# Side-chain changes in a minibinder against a TetR-type protein

An exposed tyrosine sits on a helix of the target, an HTH tetR-type domain-containing protein, offering an aromatic ring amid charged and polar neighbors. A helical minibinder of 66 residues is modeled against this surface. All structures and effects on binding described here are computed, and none has been tested by experiment.

Target sequence: MPKATSQRQLSTADERRRTVLETAVSAFADRGYFGTRTTDVAQRAGISQAYVYRLFPDKEALFVAVVEHCFERVRESLGDGAAAAKGSSAQEVLDAMGNAYAELISDRDLLLLQLHAQCAAASEPAVREVVRSGYARLVEYVRGVSGAPEADVQRFFAVGMLCHLVTALGTHEVDAPWARTLSDGLRHY

Starting binder: SLDEESRKELEELVALGKKAKPEEFEGLFKRASKLVDKIESTPSASKELKEIAKKAIEIFLALADA

Predicted complex (target, then binder):
Amino acid sequence: MPKATSQRQLSTADERRRTVLETAVSAFADRGYFGTRTTDVAQRAGISQAYVYRLFPDKEALFVAVVEHCFERVRESLGDGAAAAKGSSAQEVLDAMGNAYAELISDRDLLLLQLHAQCAAASEPAVREVVRSGYARLVEYVRGVSGAPEADVQRFFAVGMLCHLVTALGTHEVDAPWARTLSDGLRHY
Amino acid sequence: SLDEESRKELEELVALGKKAKPEEFEGLFKRASKLVDKIESTPSASKELKEIAKKAIEIFLALADA
């Protein structure tokens, strides 16, 4: 049975670019923006360094593309959650998006990449701009599909940031009152 | 300065790449790429040095296609 060919019409070059981006997510998650080399990404992807440079002329361009890729994966996950709660209250839509996001960040590379992007944004203007753009689009998306009040949208992102922290620290493995204060009541995967 | 030393090394690698025999070329490209990686991983490296590094890679890519 022939499948829709829209993905095939995007060419093998588009598939290679996506493979490079996925490999680069893992590499940057491991070592951060400054600790990752373009040549290491090429080695991990099993392709020549020249090919990576043809796609991304420097590390900044590669990382910006990786950050954009990760924001789109987040938006897609939230969209899946919103679709599952179609016709529900604003809070139910937010809850469904949060559950879908929690499943997405069980992939620690995506979570760690977001933390590394925020860190690099503090000193690297091109990274700061792409992170700002990503959040601008994501906030507008959540507000638009949920119809939630602004305060609830802010709270949704605040809980998301807390989830990043507790996951990075592994607080579920810490048997102590402070760890329970941070993590009790958060969404689970 | 460290910026001046890196710039000079990149310029020398580019010059060598332009006259390299085929068996020498890949090794020079790898050396240039490692130096570019170092520049890109140094927060204090100047914008000018980063642009020189980008141009050096563009030149090596063009030579590889020739």
């Amino acid at each position: 049975m022939p499948k829709a060919t829209s993905q095939r019409q995007l060419s093998t070059a588009d598939e290679r670019r996506r493979t490079v981006l996925e490999t680069a997510v893992s590499a940057f998650a491991d070592r951060g923006y400054f600790g990752t080399r373009t040549t290491d990404v090429a080695q991990r992807a099993g392709i020549s360094q020249a090919y990576v440079y043809r796609l991304f002329p420097d590390k900044e361009a590669l990382f910006v593309a990786v950050v954009e890729h990760c924001f789109e994966r987040v938006r897609e996950s939230l969209g899946d959650g919103a679709a599952a709660a179609k016709g529900s209250s604003a809070q139910e839509v937010l809850d469904a998006m949060g559950n879908a996001y929690a499943e997405l960040i069980s992939d620690r590379d995506l979570l760690l990449l977001q933390l590394h992007a925020q860190c690099a944004a503090a000193s690297e203007p091109a990274v700061r701009e792409v992170v700002r753009s990503g959040y601008a689009r994501l906030v507008e998306y959540v507000r638009g599909v949920s119809g939630a009040p602004e305060a609830d949208v802010q709270r949704f992102f605040a809980v998301g940031m807390l989830c990043h922290l507790v996951t990075a620290l592994g607080t579920h493995e810490v048997d102590a009152p402070w760890a329970r204060t941070l993590s009790d009541g958060l969404r689970h995967y | 300065s460290l910026d001046e030393e890196s710039r000079k090394e990149l310029e020398e690698l580019v010059a060598l790449g332009k006259k390299a025999k085929p068996e020498e070329f890949e090794g020079l490209f790898k050396r240039a790429s490692k130096l570019v990686d170092k520049i890109e991983s140094t927060p204090s490296a100047s914008k000018e040095l980063k642009e020189i590094a980008k141009k050096a890679i563009e030149i090596f890519l063009a030579l590889a296609d020739a």

The binder initially surrounds that tyrosine, Tyr53, with Phe29 and Ser33 from helix 2 and Ile57 and Leu61 from helix 3. Each mutant is made from the template, meaning the best design so far.

## Glu40Lys

Glu40Lys, in the binder's helix 2, is predicted to destabilize the complex severely. The glutamate lies against target Lys59 and hydrogen-bonds to its backbone. The mutant cannot be placed reliably, but a lysine would plausibly lose that bond and repel Lys59.

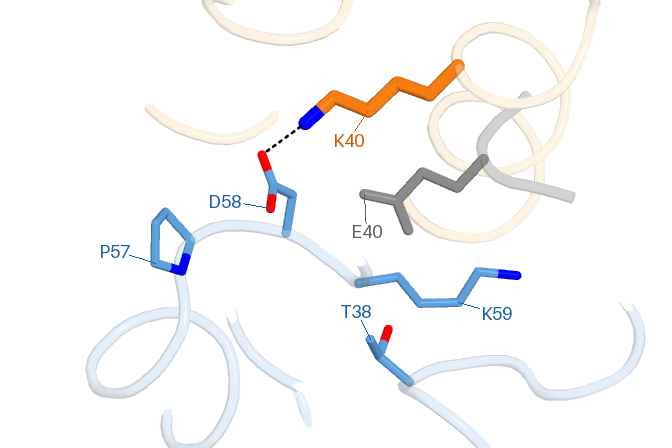
Glu40Lys, with the old side chain in gray, the new one in orange, and target Thr38, Pro57, Asp58 and Lys59 in blue. The close-ups each come from a single predicted structure, whose polar contacts are dashed; only those that persist from model to model count as bonds in the text.

## Glu40His and Asp65Ser

With Glu40His and Asp65Ser, predicted affinity falls sharply. The binder gives up the acid facing target Lys59 and the helix 3 acid that forms a salt bridge with target Arg54. Either loss could matter, and the new contacts are uncertain.

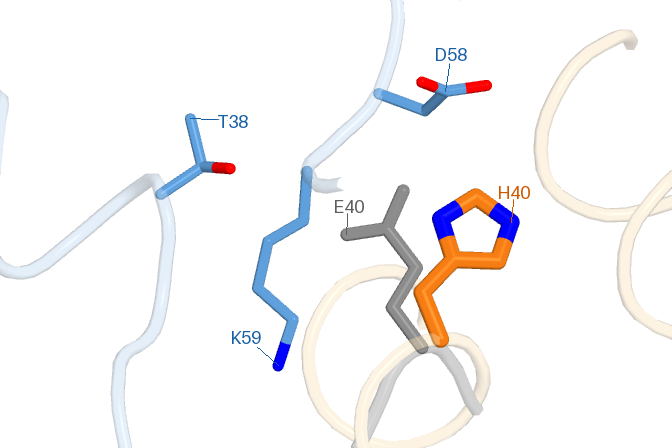
Glu40His beside target Thr38, Asp58 and Lys59.

## Glu40Gln, Ser41Asn and Glu58Gln

The mutant carrying Glu40Gln, Ser41Asn and Glu58Gln is predicted to bind more weakly. In the template, Ser41 hydrogen-bonds to target Lys59 and the backbone of target Phe34, while binder Glu58 has no steady partner. No dependable arrangement emerges, though the amides may disturb the bonding around Lys59.

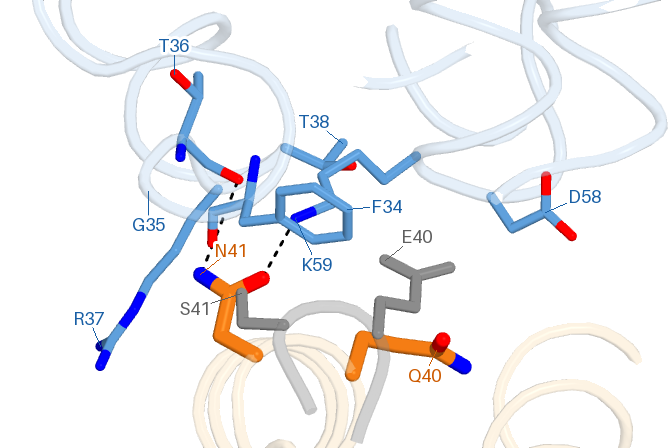
Ser41Asn and Glu40Gln near target Phe34, Thr38 and Lys59.

## Ser33Ala, Leu61Lys and Asp65Gly

Together, Ser33Ala, Leu61Lys and Asp65Gly are expected to hurt badly. Binder Ser33 touches target Tyr53, and Leu61 rests on target Ala50, Tyr53 and Arg54. Glycine cannot keep the salt bridge to Arg54 and tends to loosen helices, but the mutant's placement is unresolved and no single change can be blamed.

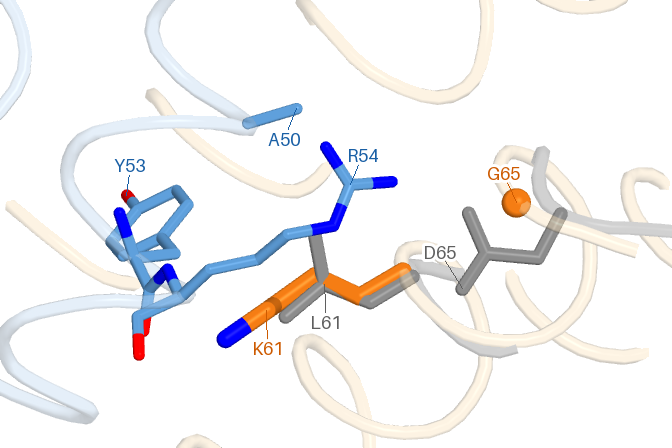
Leu61Lys and Asp65Gly overlaid on the template's pose, with target Ala50, Tyr53 and Arg54.

## Asp37Tyr and Leu61Ile

Predicted affinity drops steeply with Asp37Tyr and Leu61Ile. Binder Asp37, in helix 2, lies against target Arg37 and hydrogen-bonds to target Thr39 and the Thr38 backbone. A bulky, neutral ring may suit this polar patch poorly, and isoleucine may pack differently from leucine, though the model is too uncertain to show either.

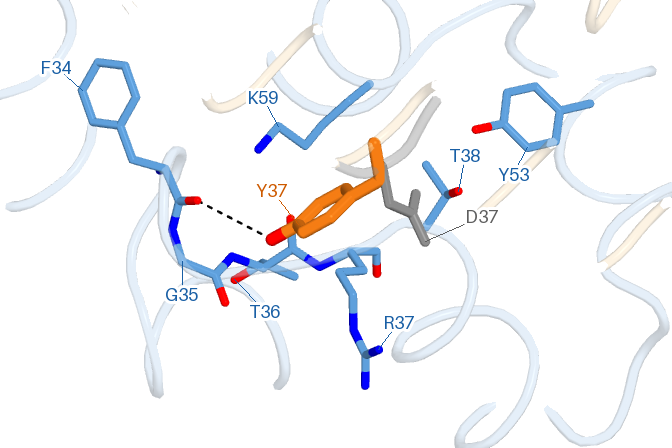
Asp37Tyr among target Phe34, Arg37, Thr38 and Tyr53.

## Phe29Tyr and Asp37Glu

Phe29Tyr with Asp37Glu is predicted to destabilize the complex greatly. One change adds a hydroxyl to the ring touching target Ala50 and Tyr53, and the other lengthens the acid beside target Arg37. Without a trustworthy structure or separate mutants, their effects cannot be untangled.

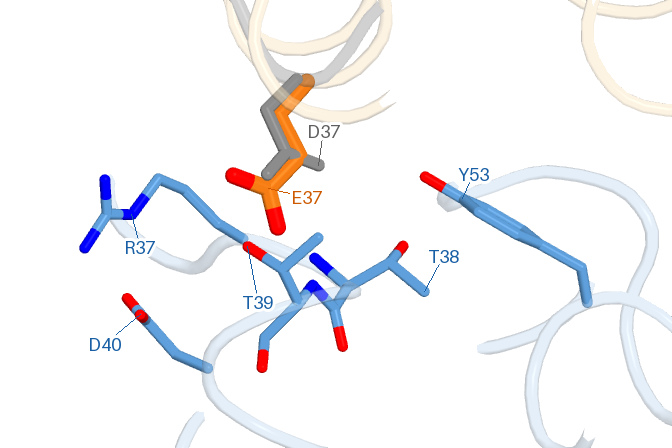
Asp37Glu superimposed on the template's pose, near target Arg37, Thr38 and Thr39.

## Val36Phe, Glu40Gln and Ile57Leu

Much weaker binding is predicted for Val36Phe, Glu40Gln and Ile57Leu. Binder Val36 only grazes target Tyr53, whereas Ile57 sits against it. The new geometry is unclear, but crowding the ring or neutralizing the acid beside target Lys59 could contribute.

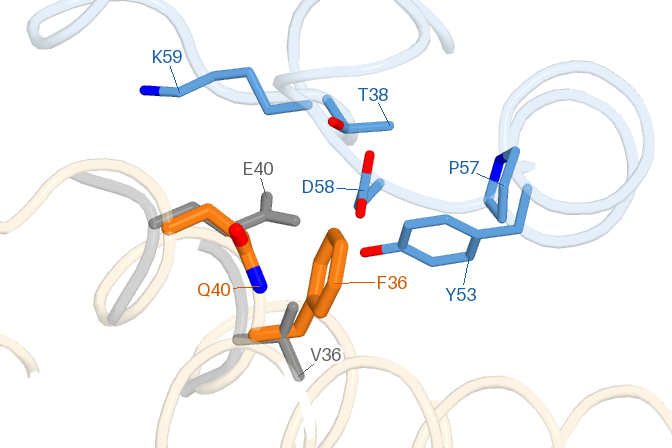
Glu40Gln and Val36Phe laid onto the template's pose, with target Tyr53, Asp58 and Lys59.

## Val36Trp and Asp37Ser

The pair Val36Trp and Asp37Ser is expected to hurt greatly. Tryptophan may be too large beside target Tyr53, and serine too short to replace the aspartate's bonds to target Thr38 and Thr39. Both ideas rest on the template, since the mutant finds no convincing fit.

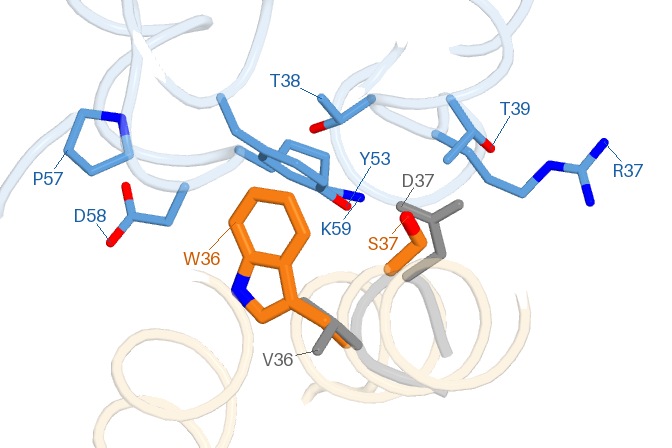
Asp37Ser and Val36Trp overlaid on the template's pose, near target Arg37, Thr39 and Tyr53.

## Leu61Phe

Leu61Phe alone makes predicted affinity fall sharply. Leucine fits against target Ala50, Tyr53 and Arg54, while the phenylalanine's contacts cannot be assigned. Both are hydrophobic, so the broad, rigid shape of the ring is a likely problem.

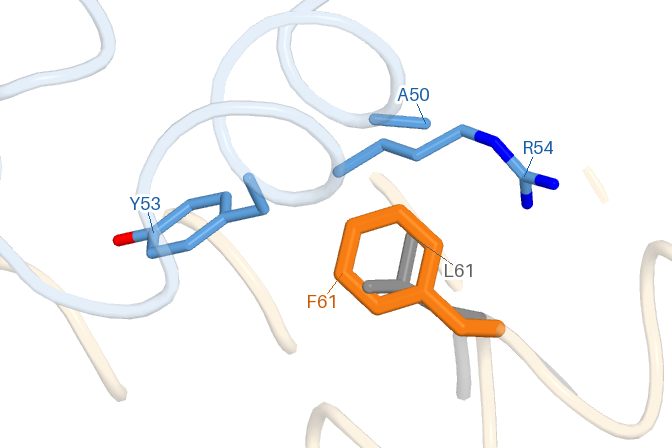
Leu61Phe beside target Ala50, Tyr53 and Arg54.

## Phe25Tyr

Phe25Tyr, in helix 2, is predicted to stabilize the complex. Neither ring makes lasting contact with the target, so local contacts do not explain the gain. Elsewhere, the backbone of binder Glu40 gains a hydrogen bond to target Lys59, perhaps through a small shift. This mutant becomes the template.

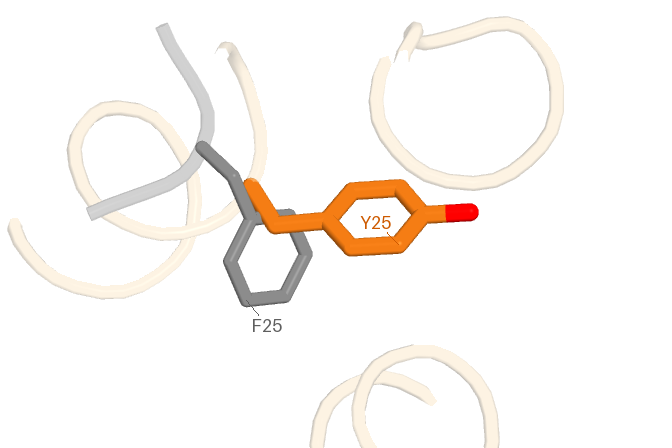
Phe25Tyr, with no target residue close enough to draw.

## Val14Ala, Asp37Glu and Ser44Gly

With Val14Ala, Asp37Glu and Ser44Gly, the design is predicted to bind much more tightly. Binder Glu37 trades the aspartate's hydrogen bond to target Thr39 for a salt bridge with target Arg37, plausibly through its longer reach. In the loop, the Gly44 backbone hydrogen-bonds to target Glu124, where serine had no regular partner. Position 14, in helix 1, stays out of the interface.

Other contacts shift too. Binder Ser33 hydrogen-bonds to target Gln49, Lys50 pairs with target Glu60, and Ile57 reaches target Asp58. Binder Phe29 leaves target Ala50 and Tyr53, and Ser41 loses its bond to target Phe34. Asp37Glu fared poorly alongside Phe29Tyr, a reminder that a combination's outcome cannot be assigned to each member. All three changes carry forward.

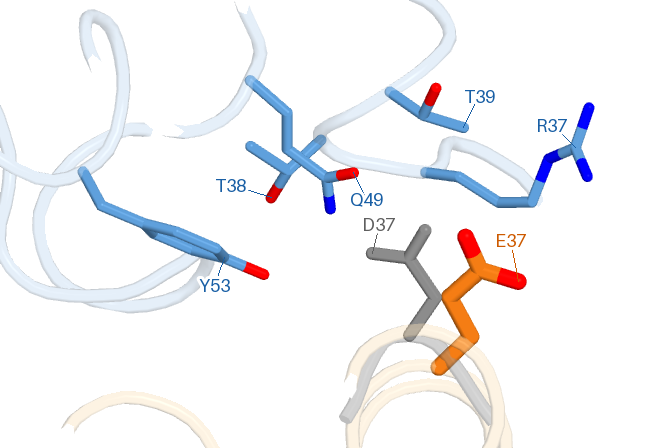
Asp37Glu with target Arg37, Thr39, Gln49 and Tyr53.

## Ser33Arg, Glu37Lys and Phe60Leu

Ser33Arg, Glu37Lys and Phe60Leu are predicted to destabilize the complex severely. They remove the hydroxyl bonded to target Gln49, reverse the charge facing target Arg37, and shrink the helix 3 side chain covering target Gln49, Ala50 and Tyr53. Repulsion is a reasonable suspect, although the resulting interface is undetermined.

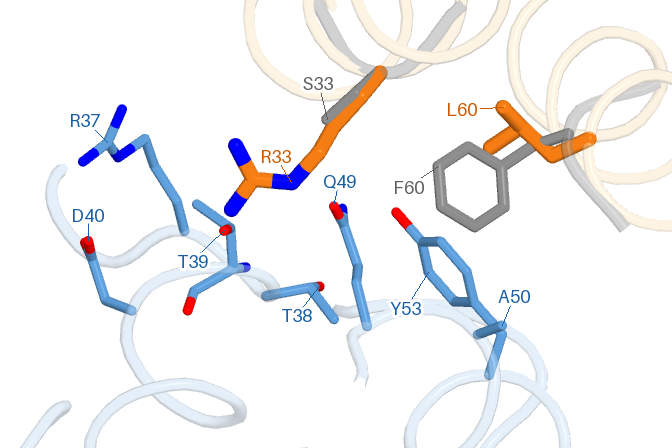
Phe60Leu and Ser33Arg superimposed on the template's pose, with target Arg37, Gln49, Ala50 and Tyr53.

## Ser33Gln, Pro43Asn and Ile57Leu

Combining Ser33Gln, Pro43Asn and Ile57Leu lowers predicted affinity greatly. In the template, Ser33 bonds to target Gln49, the loop's Pro43 rests on target Phe34, and Ile57 spans target Tyr53 and Asp58. The mutant has no well-defined position, and any of these contacts could be disrupted.

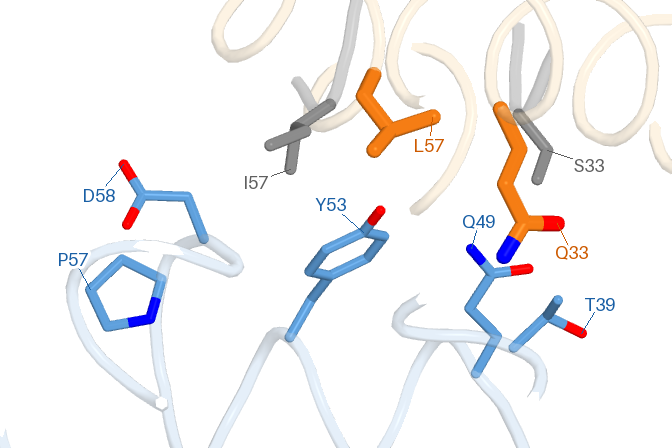
Ser33Gln and Ile57Leu laid onto the template's pose, near target Gln49, Tyr53 and Asp58.

## Phe29Met and Ala53Lys

Phe29Met with Ala53Lys is expected to help greatly. Where alanine made no steady contact, binder Lys53 reaches from helix 3 to lie against target Asp58 and form a salt bridge. Position 29 has no consistent target partner before or after.

The gain comes although binder Lys50 loses its bridges to target Glu60 and Glu124. Binder Glu40 also loses the bond from its own backbone to target Lys59 and now sits near the like-charged target Asp58. The new lysine may offset that repulsion, but its effect is not isolated from the methionine's. Both changes enter the template.

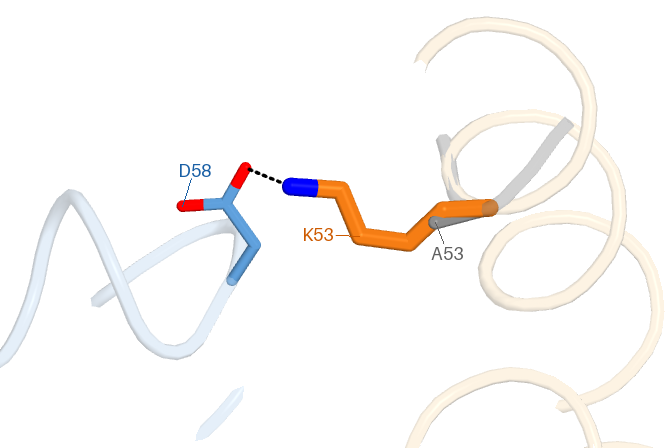
Ala53Lys beside target Asp58.

## Pro43Val and Leu61Met

The mutant with Pro43Val and Leu61Met is predicted to bind far more weakly. Valine still touches target Phe34, and methionine keeps target Ala50 and Tyr53 while adding Arg54. These contacts do not explain the loss, though the loop may miss proline's rigidity.

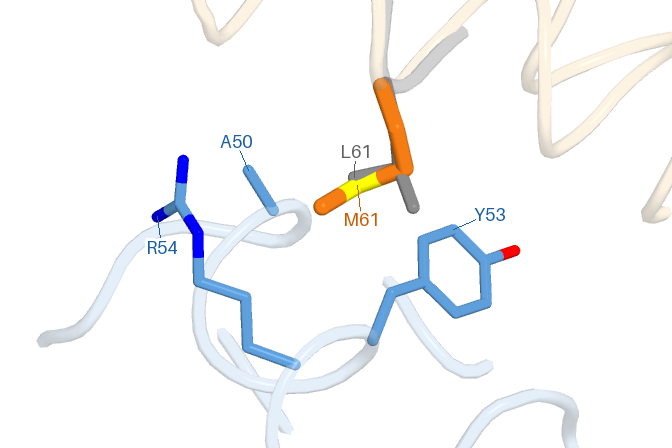
Leu61Met with target Ala50, Tyr53 and Arg54.

## Pro43Phe, Ile57Phe and Asp65Gln

Predicted affinity plunges with Pro43Phe, Ile57Phe and Asp65Gln. Large rings replace compact side chains against target Phe34 and Tyr53, and glutamine cannot form a salt bridge with target Arg54. Crowding and lost charge are both plausible, but no reliable complex is available to check.

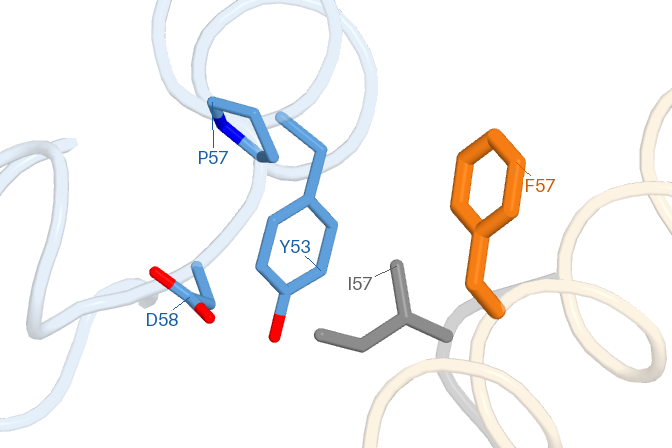
Ile57Phe overlaid on the template's pose, near target Tyr53, Pro57 and Asp58.

## Glu37Leu and Pro43Val

Glu37Leu plus Pro43Val is expected to hurt severely. Leucine has no charge to pair with target Arg37, and the binder's placement becomes doubtful. Replacing the proline beside target Phe34 may also contribute.

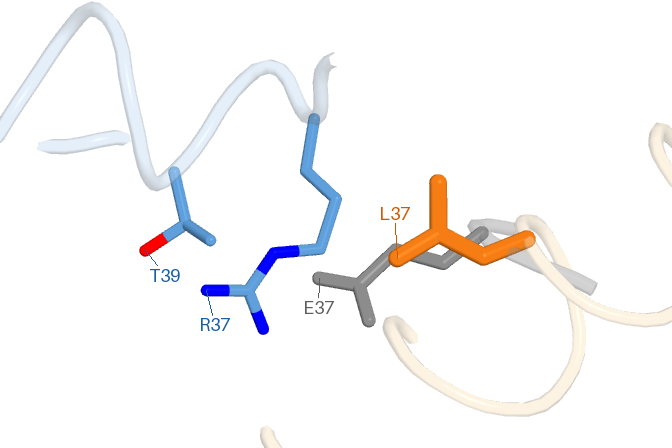
Glu37Leu superimposed on the template's pose, with target Arg37 and Thr39.

## Leu61Lys

Leu61Lys leaves predicted affinity about the same. Lysine loses contact with target Ala50 but still lies against Tyr53, probably using its flexible hydrocarbon stem as a substitute for leucine. The template keeps Leu61.

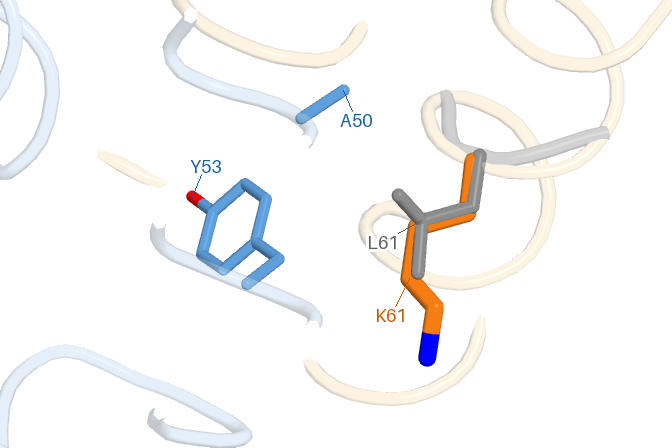
Leu61Lys beside target Ala50 and Tyr53.

## What this target wants from a binder

The best design carries Val14Ala, Phe25Tyr, Phe29Met, Asp37Glu, Ser44Gly and Ala53Lys. Its interface is modeled with confidence, and it is predicted to bind much more tightly than the starting binder.

Final binder: SLDEESRKELEELAALGKKAKPEEYEGLMKRASKLVEKIESTPGASKELKEIKKKAIEIFLALADA

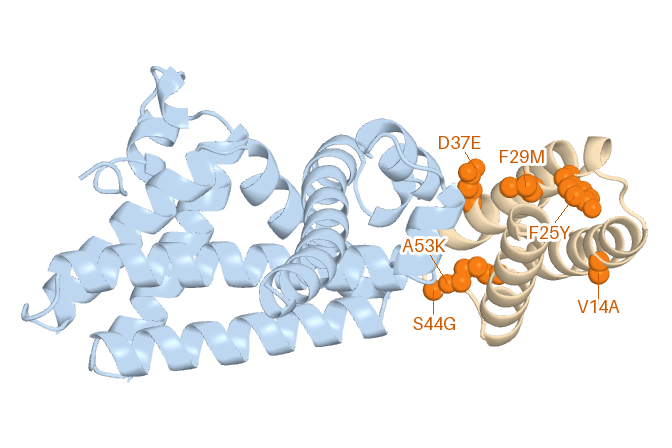
The final complex, with the target in pale blue, the binder in pale orange and the changed side chains as orange spheres.

The predictions favor a hydrophobic cluster of binder Ile57, Phe60 and Leu61 around target Tyr53, bordered by complementary charges. Binder acids Glu37, Glu40 and Asp65 meet target Arg37, Lys59 and Arg54, respectively, while binder Lys53 pairs with target Asp58. A small, polar Ser33 bonds to target Gln49, and the loop presents Pro43 to target Phe34 and the Gly44 backbone to target Glu124. Away from these contacts, tyrosine is favored over phenylalanine at binder position 25.

Single changes argue most clearly against lysine at binder position 40 and phenylalanine at 61, where a flexible lysine is tolerated. With less certainty, because the changes come in groups, the predictions also disfavor removing the acids at 37 and 65, replacing Pro43, and adding bulk at 33, 36 or 57.